Designing a minibinder against an ACT domain-containing protein

The target is an ACT domain-containing protein from the FCB group of bacteria.

Target sequence: MSIAVHEVEYYYAVTKNKPGEAKRLLEFLSEKSVNLLAFTAFPVDDDQSQMDFFPSDPEQLKKAAEDAGISLVGPRRAFLIQGEDKIGALYDLHLKLSNEGINVHASNAVVDGTGRFGYIIWVKKDDYRKASEALKASDWRTIHTSPPGGK

Starting binder sequence: MLKVGDYSVFVVVFPDDDDGGDLTATVFVQKDDDDEYDVYYARAKKEKEGNLDVYIFEVRLPDGVSLTVIVVFRRDD

This is the structural model for those sequences.
Amino acid sequence: MSIAVHEVEYYYAVTKNKPGEAKRLLEFLSEKSVNLLAFTAFPVDDDQSQMDFFPSDPEQLKKAAEDAGISLVGPRRAFLIQGEDKIGALYDLHLKLSNEGINVHASNAVVDGTGRFGYIIWVKKDDYRKASEALKASDWRTIHTSPPGGK
Amino acid sequence: MLKVGDYSVFVVVFPDDDDGGDLTATVFVQKDDDDEYDVYYARAKKEKEGNLDVYIFEVRLPDGVSLTVIVVFRRDD
């Protein structure tokens, strides 16, 4: 399988629906050398968007947000999937969840022309552990020290 | 940043003013270790698949790479 599934944590902030705000914030975090595994935003209503920050170092993110006066809520958990989408690999992943009765609350994928992708899946809190088991997810930091099928 | 090839990609989605629940995506793309972000805009219609709302955005980068952004929301969850 050319897909790696990771358990990840994120923190979120709610802000006005302003594209310039997201750019400004990303620039600020870059100036503070905050590394993000992922960042996305989606509307929660006509006036507001939720911005999800997936830090590689949560304490670094929290310090930078405090300096910027941004109120973060978290941690929350999601899955980050990376790999090459050989025909139907992403559909197979959704099928595994469906077979376990797990509903994907939301998802976000970016795919390039060669089939490489990044993918984020959100599930309900009560389904997270079952989803993690069904997807054979691991902590993203342990992929180099605990390969699939390892001891 | 969502790593895709040599790029790190952020996707920000906003409601469109139009009827029908279209979304506008602002896609921030950063090359490797570059400090700069290039910004791309795309719009997608809502496509219903059962109780899912599906949005597909296409972004063309200057180096010939096409990024497809797929956003899915489940209704009544």
């Amino acid at each position: 399988m050319s897909i790696a599934v990771h358990e990840v944590e994120y923190y979120y902030a709610v802000t006005k629906n302003k594209p310039g705000e997201a750019k400004r914030l990303l620039e600020f975090l870059s100036e503070k050398s905050v590394n993000l595994l992922a960042f996305t935003a989606f509307p929660v209503d006509d006036d507001q968007s939720q911005m999800d920050f997936f830090p590689s170092d949560p304490e670094q993110l929290k310090k930078a947000a405090e300096d910027a006066g941004i109120s973060l809520v978290g941690p929350r958990r999601a899955f980050l999937i990376q790999g090459e989408d050989k025909i139907g690999a992403l559909y197979d992943l959704h099928l595994k969840l469906s077979n376990e009765g797990i509903n994907v609350h939301a998802s976000n994928a970016v795919v390039d022309g060669t089939g490489r992708f990044g993918y984020i899946i959100w599930v309900k809190k009560d389904d997270y552990r079952k989803a993690s088991e069904a997807l054979k997810a691991s902590d993203w930091r342990t992929i180099h020290t605990s390969p699939p099928g390892g001891k | 940043m969502l790593k895709v090839g040599d790029y790190s990609v952020f996707v920000v989605v906003f409601p469109d003013d139009d009827d029908g629940g279209d979304l506008t995506a602002t896609v921030f793309v950063q090359k490797d270790d570059d400090d700069e972000y290039d910004v791309y805009y795309a719009r997608a219609k809502k496509e219903k698949e059962g109780n899912l709302d599906v949005y597909i955005f296409e972004v063309r980068l200057p180096d010939g790479v096409s990024l497809t952004v797929i956003v899915v929301f489940r209704r009544d969850d």

All structures and effects here are computed rather than measured, and real binding may differ.

We begin with Leu2Met, in the binder's opening loop, which ranks level with the starting design. Leucine rests against the target's Val110 and Gly118, and the longer methionine also reaches Tyr119 and Ile120. The extra reach brings no evident gain, so the starting design remains our incumbent, the best so far.

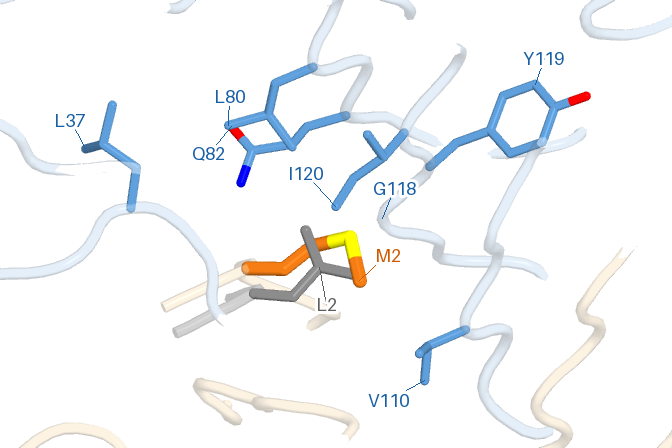
Leu2Met near the target's Val110, Gly118, Tyr119 and Ile120, with the old side chain gray, the new one orange and target residues blue. Here and below, any dashes link polar atoms that lie close in one sampled model; only those that persist from model to model count as bonds in the text.

Pro15Arg, in the binder's first strand, also ties. Proline sits against the target's Pro43, whereas arginine only grazes it, along with Asn17 and Asp46. No salt bridge forms with that aspartate, and proline stays.

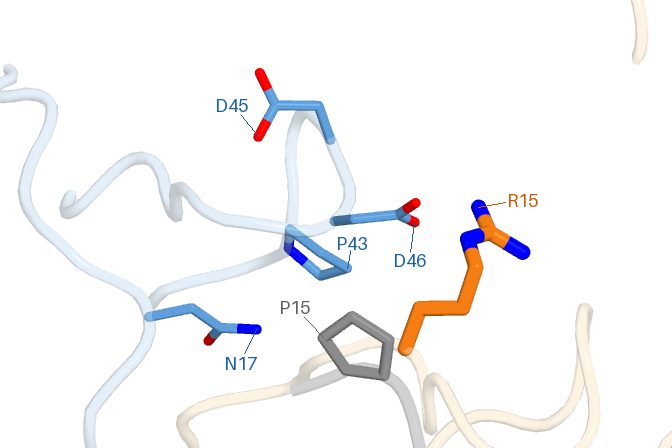
Pro15Arg beside the target's Asn17, Pro43, Asp45 and Asp46.

Val4Lys is predicted to bind worse. This loop valine nestles against the target's Val110, Asp112 and Arg116, and with lysine the complex has no reliable predicted arrangement. A long cation may fit poorly beside the target's valine and arginine, despite the nearby aspartate.

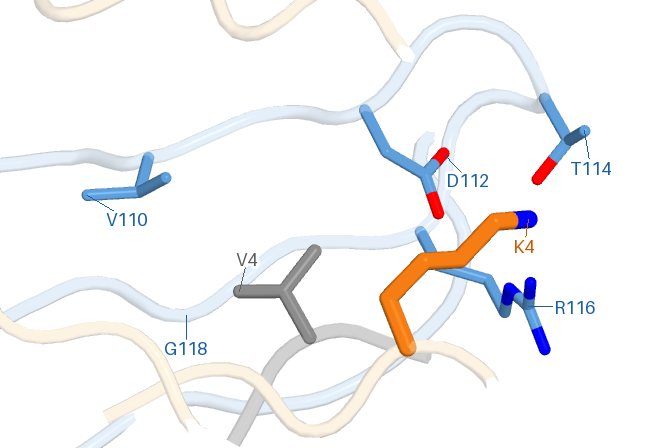
Val4Lys laid onto the incumbent's pose, near the target's Val110, Asp112 and Arg116.

Val11Arg scores below the incumbent. Here the backbone of the binder's first strand hydrogen-bonds to the target's Thr40 and Ala41. With arginine the binder cannot be placed with confidence, perhaps because a bulky, charged side chain disturbs that close pairing.

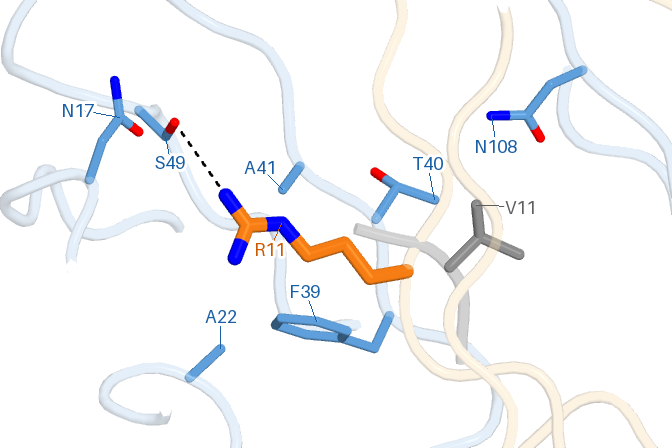
Val11Arg near the target's Phe39, Thr40 and Ala41.

The next candidate, Ser66Asn/Val72Tyr, ranks about the same as the incumbent. Both positions lie in the binder's sixth strand and keep their backbone hydrogen bonds, to the target's Gly113 and Ser107 respectively. The tyrosine ring adds contact with the target's His94, Val104 and Ser107, yet the pair offers no net advantage and is dropped.

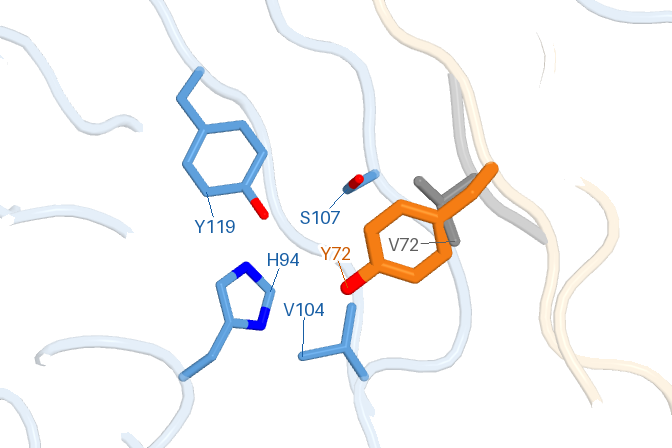
Val72Tyr among the target's His94, Val104, Ser107 and Tyr119.

Met1Asp is expected to hurt. The binder's first residue makes a backbone hydrogen bond with the target's Leu36. Aspartate could in principle do the same, but the predicted docking becomes uncertain. A plausible reason is that a carboxylate is unwelcome beside the target's nonpolar Leu36, Leu37 and Ala38.

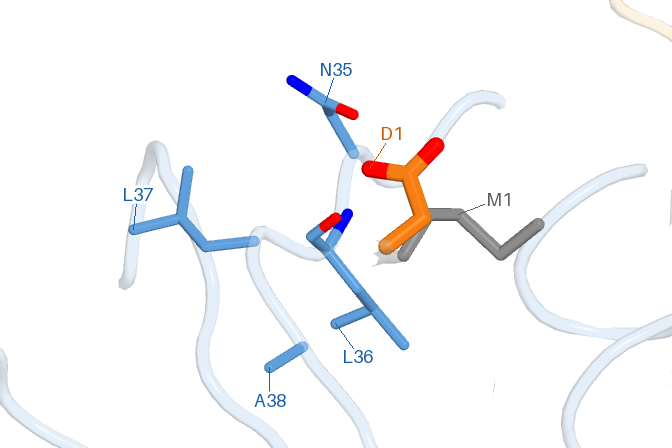
Met1Asp beside the target's Asn35, Leu36, Leu37 and Ala38.

With Phe28Trp, in the binder's second strand, the ranking holds steady. Either ring leans on Lys23 and Leu26 of a target helix. The larger ring finds no new partner, and we keep phenylalanine.

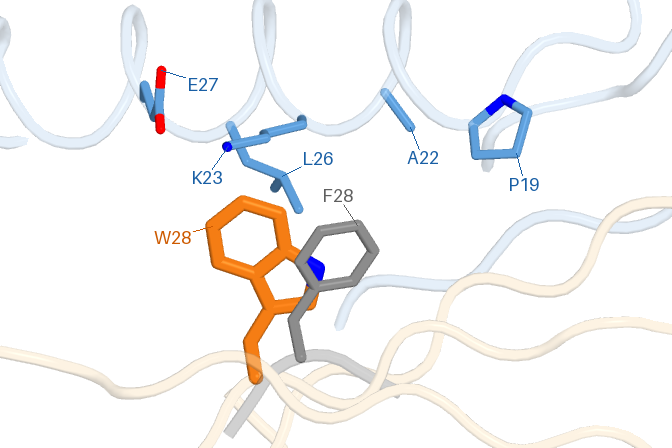
Phe28Trp near the target's Ala22, Lys23, Leu26 and Glu27.

Leu2Phe/Val69Gln scores on a par with the incumbent. The phenylalanine extends the loop's contact to the target's Asp112, Arg116 and Phe117. The glutamine, in the sixth strand, stays against the target's Val110 and adds a hydrogen bond to Asn108. Meanwhile the binder's Val4 loses the target's Val110 and Asp112, and the binder's Val9 loses Val110 too. Gains and losses may cancel, and neither substitution is kept.

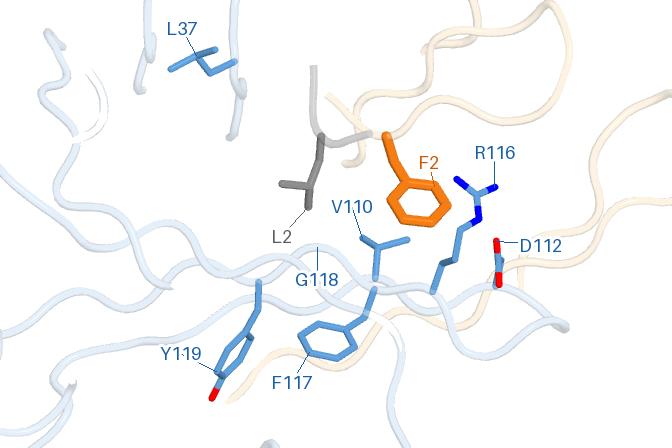
Leu2Phe near the target's Val110, Asp112, Arg116, Phe117 and Gly118.

Leu67Ser/Val71Tyr, both in the sixth strand, ranks worse. Leucine had rested on the target's Asp112, while valine only brushed Ser107 and Asn108. This candidate has no dependable pose. Serine may give up useful packing, or tyrosine may crowd the interface, and we cannot separate the two.

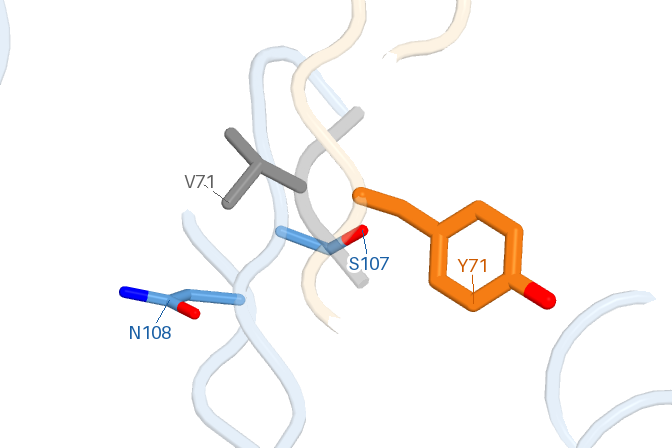
Val71Tyr laid onto the incumbent's pose, beside the target's Ser107 and Asn108.

Ser66Asn on its own is expected to make little difference. The backbone hydrogen bond to the target's Gly113 persists with either small polar side chain, and contacts shift elsewhere without net benefit. This suggests that Val72Tyr was also roughly neutral in the earlier pair.

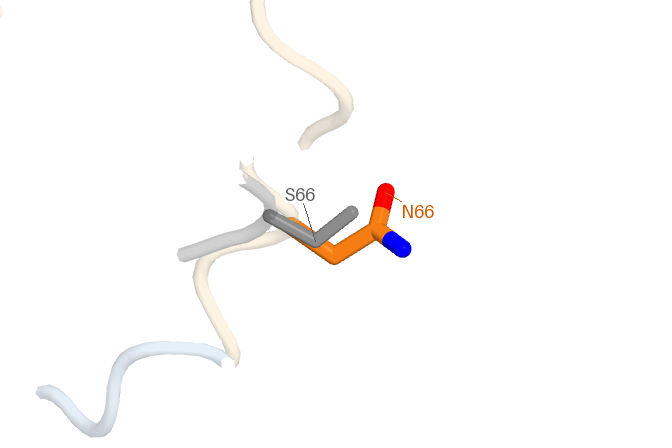
Ser66Asn, with no target residue close enough to be drawn.

Val69Glu is predicted to bind worse than the incumbent. Valine lies against the target's Val110, and with glutamate no trustworthy pose emerges. The similarly sized glutamine was tolerated here, albeit alongside another substitution, so negative charge is a likelier cause than size.

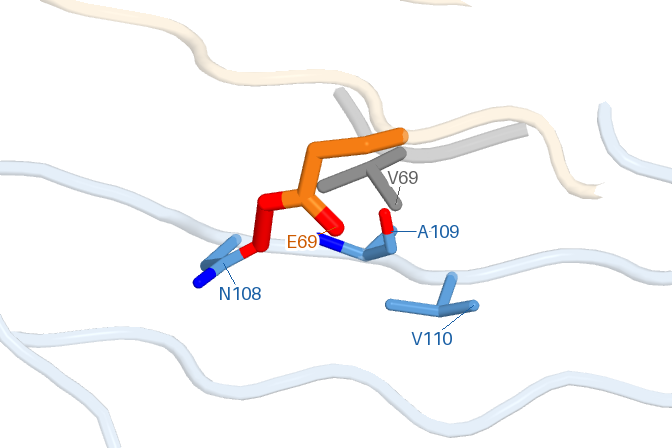
Val69Glu facing the target's Asn108, Ala109 and Val110.

Leu23Tyr, in the binder's second strand, scores about the same. Both side chains merely skim the target's Pro43. Elsewhere the binder's Arg74 gains a hydrogen bond to the backbone of the target's Val104, but the incumbent stands.

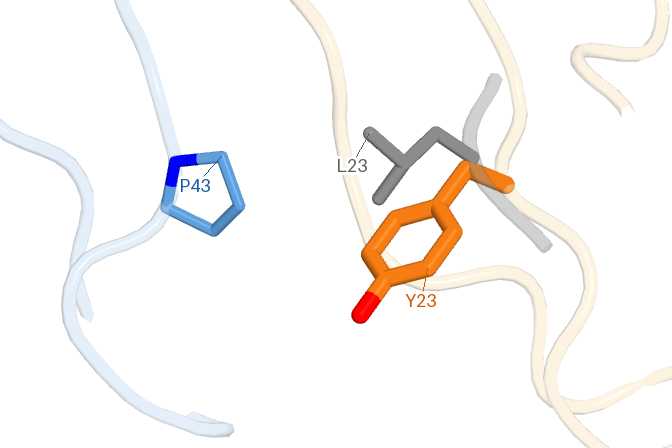
Leu23Tyr near the target's Pro43.

Val69Thr is expected neither to help nor to hurt. Threonine has valine's branched shape and keeps the contact with the target's Val110. The binder's Val71 picks up the target's Phe42, while the binder's Ser66 loses its backbone bond to the target's Gly113. Uncharged polarity seems acceptable at position 69, though we retain valine.

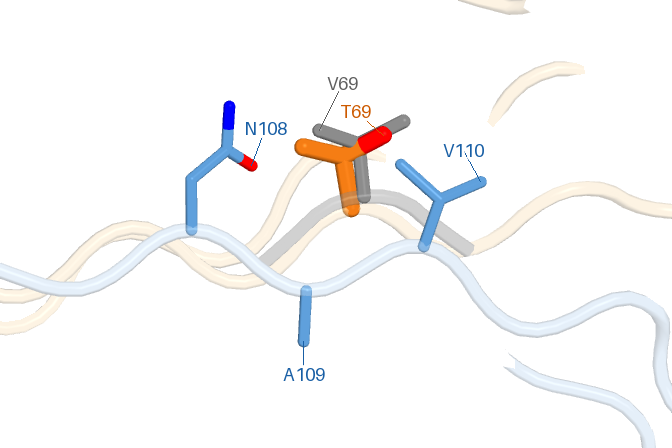
Val69Thr facing the target's Asn108, Ala109 and Val110.

Val72Thr is predicted to bind better, and it becomes the incumbent. Valine offered the target's Ser107 only backbone pairing. Threonine preserves this and adds hydrogen bonds to both the serine's backbone and its side chain. The binder's Arg74 also bonds to the target's Val104 backbone, but that happened in tied candidates too. The likelier explanation is a hydroxyl set on a short side chain, right beside a polar partner. Tyrosine, whose hydroxyl lies much farther out, made no such bonds.

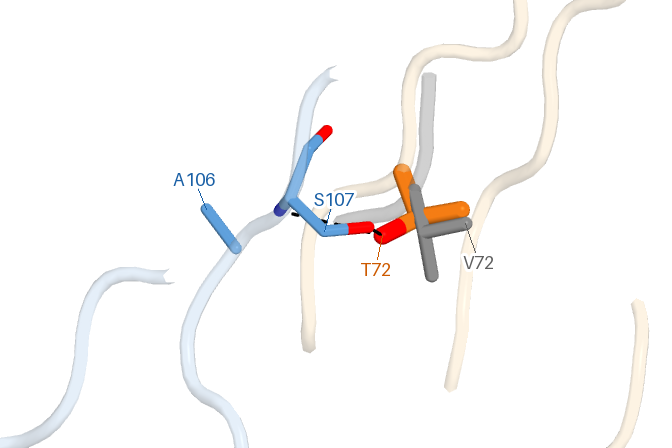
Val72Thr beside the target's Ala106 and Ser107.

Phe28Tyr/Phe73Arg scores far above this new incumbent, and both substitutions are carried forward. At position 28, phenylalanine touched the target's Ala22, Lys23 and Leu26, while tyrosine keeps only Lys23. At position 73, in the sixth strand, arginine maintains the contact with the target's Phe42 and also reaches Ala106. An arginine can lay its long side chain against an aromatic ring while its charged tip remains free for water or polar partners.

The binder's Val13 and Leu23 now meet the target's Phe42 as well, and the binder's Met1 regains its backbone bond with the target's Leu36. Closer packing around Phe42 may contribute to the large gain, but neither substitution is tested alone, so the credit belongs to the pair.

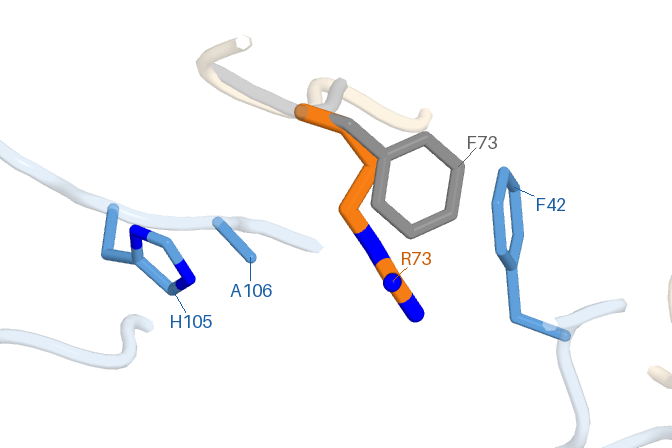
Phe73Arg beside the target's Phe42, His105 and Ala106.

Arg74Leu, in the sixth strand, ranks alongside the incumbent. Leucine keeps the backbone pairing and side-chain contact with the target's His105, but gives up the contact with Asn103 and the hydrogen bond to Val104. The binder's Met1 also loses backbone bonds to the target's Leu36 and Leu37. Arginine stays, although its extra contacts appear dispensable.

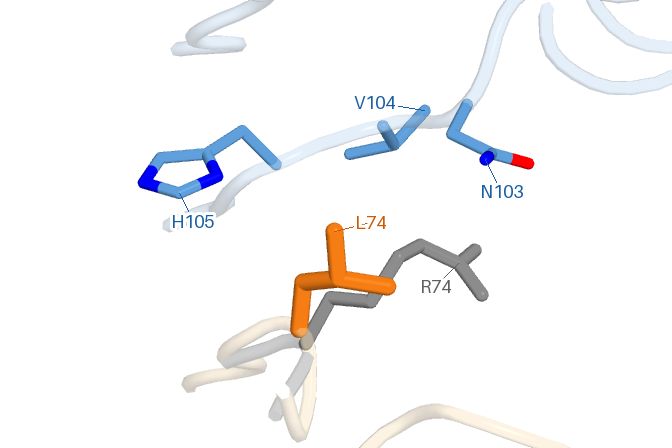
Arg74Leu near the target's Asn103, Val104 and His105.

Gln30Arg, in the binder's second strand, is expected to help, and this candidate takes over. Neither glutamine nor arginine makes a lasting contact with the target. Elsewhere, the binder's Met1 settles against the target's Leu36, Ala38 and Phe39 while losing its backbone bond with Leu37, and the binder's Val12 loses the target's Ala22. The effect may be indirect, and the contacts do not show how it arises.

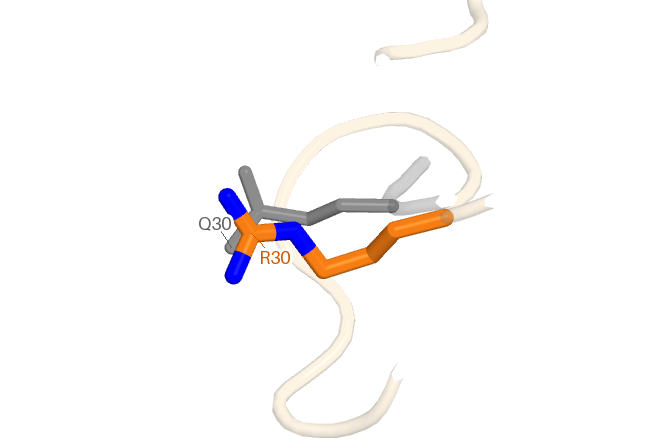
Gln30Arg, with no target residue close enough to be drawn.

That candidate is the best overall. It carries Phe28Tyr/Gln30Arg/Val72Thr/Phe73Arg, ranks far better than the starting design and has a confidently predicted interface. In this complex the binder's Arg73 also hydrogen-bonds to the target's Asn108 and to the backbone of Ser107.

Final binder sequence: MLKVGDYSVFVVVFPDDDDGGDLTATVYVRKDDDDEYDVYYARAKKEKEGNLDVYIFEVRLPDGVSLTVIVTRRRDD

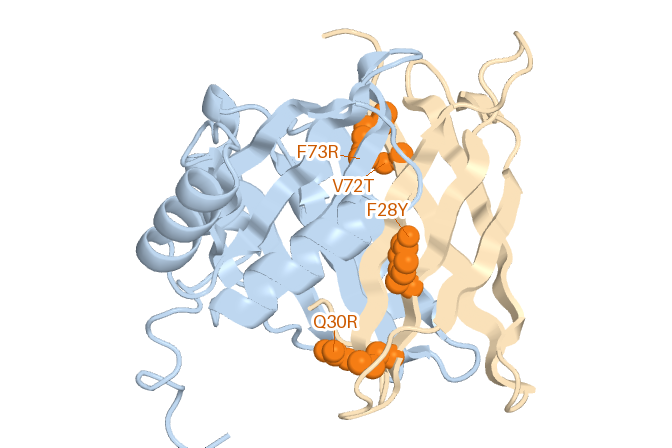
The whole final complex, with the target pale blue, the binder pale orange and the side chains that differ from the start as orange spheres.

So what does this target want from a binder? The predictions favor backbone pairing along two of its strands. Binder positions 11 and 13 pair with the target's Ala41, and binder positions 66, 68, 70, 72 and 74 run along the target from Gly113 to His105. Side chains can vary at 66 and 74 while that pairing holds.

Around these strands, the favored designs keep nonpolar cover: binder Val4, Val9, Leu67 and Val69 over the target's Val110, and binder Met1 and Phe10 against the target's Leu26 and Phe39. The binder's Val13, Leu23, Val71 and Arg73 gather around the target's Phe42. The clearest local preference is for a short hydroxyl side chain at binder position 72, next to the target's Ser107. Arginine at 73 is favored together with tyrosine at 28, and arginine at 30 is favored without a direct contact.

The predictions argue against aspartate at binder position 1, lysine at 4, arginine at 11 and glutamate at 69, all charges brought into close-fitting or nonpolar surroundings, and against combining serine at 67 with tyrosine at 71. Larger rings at 2, 23, 28 and 72 are tolerated, but added bulk alone brings no predicted gain in binding.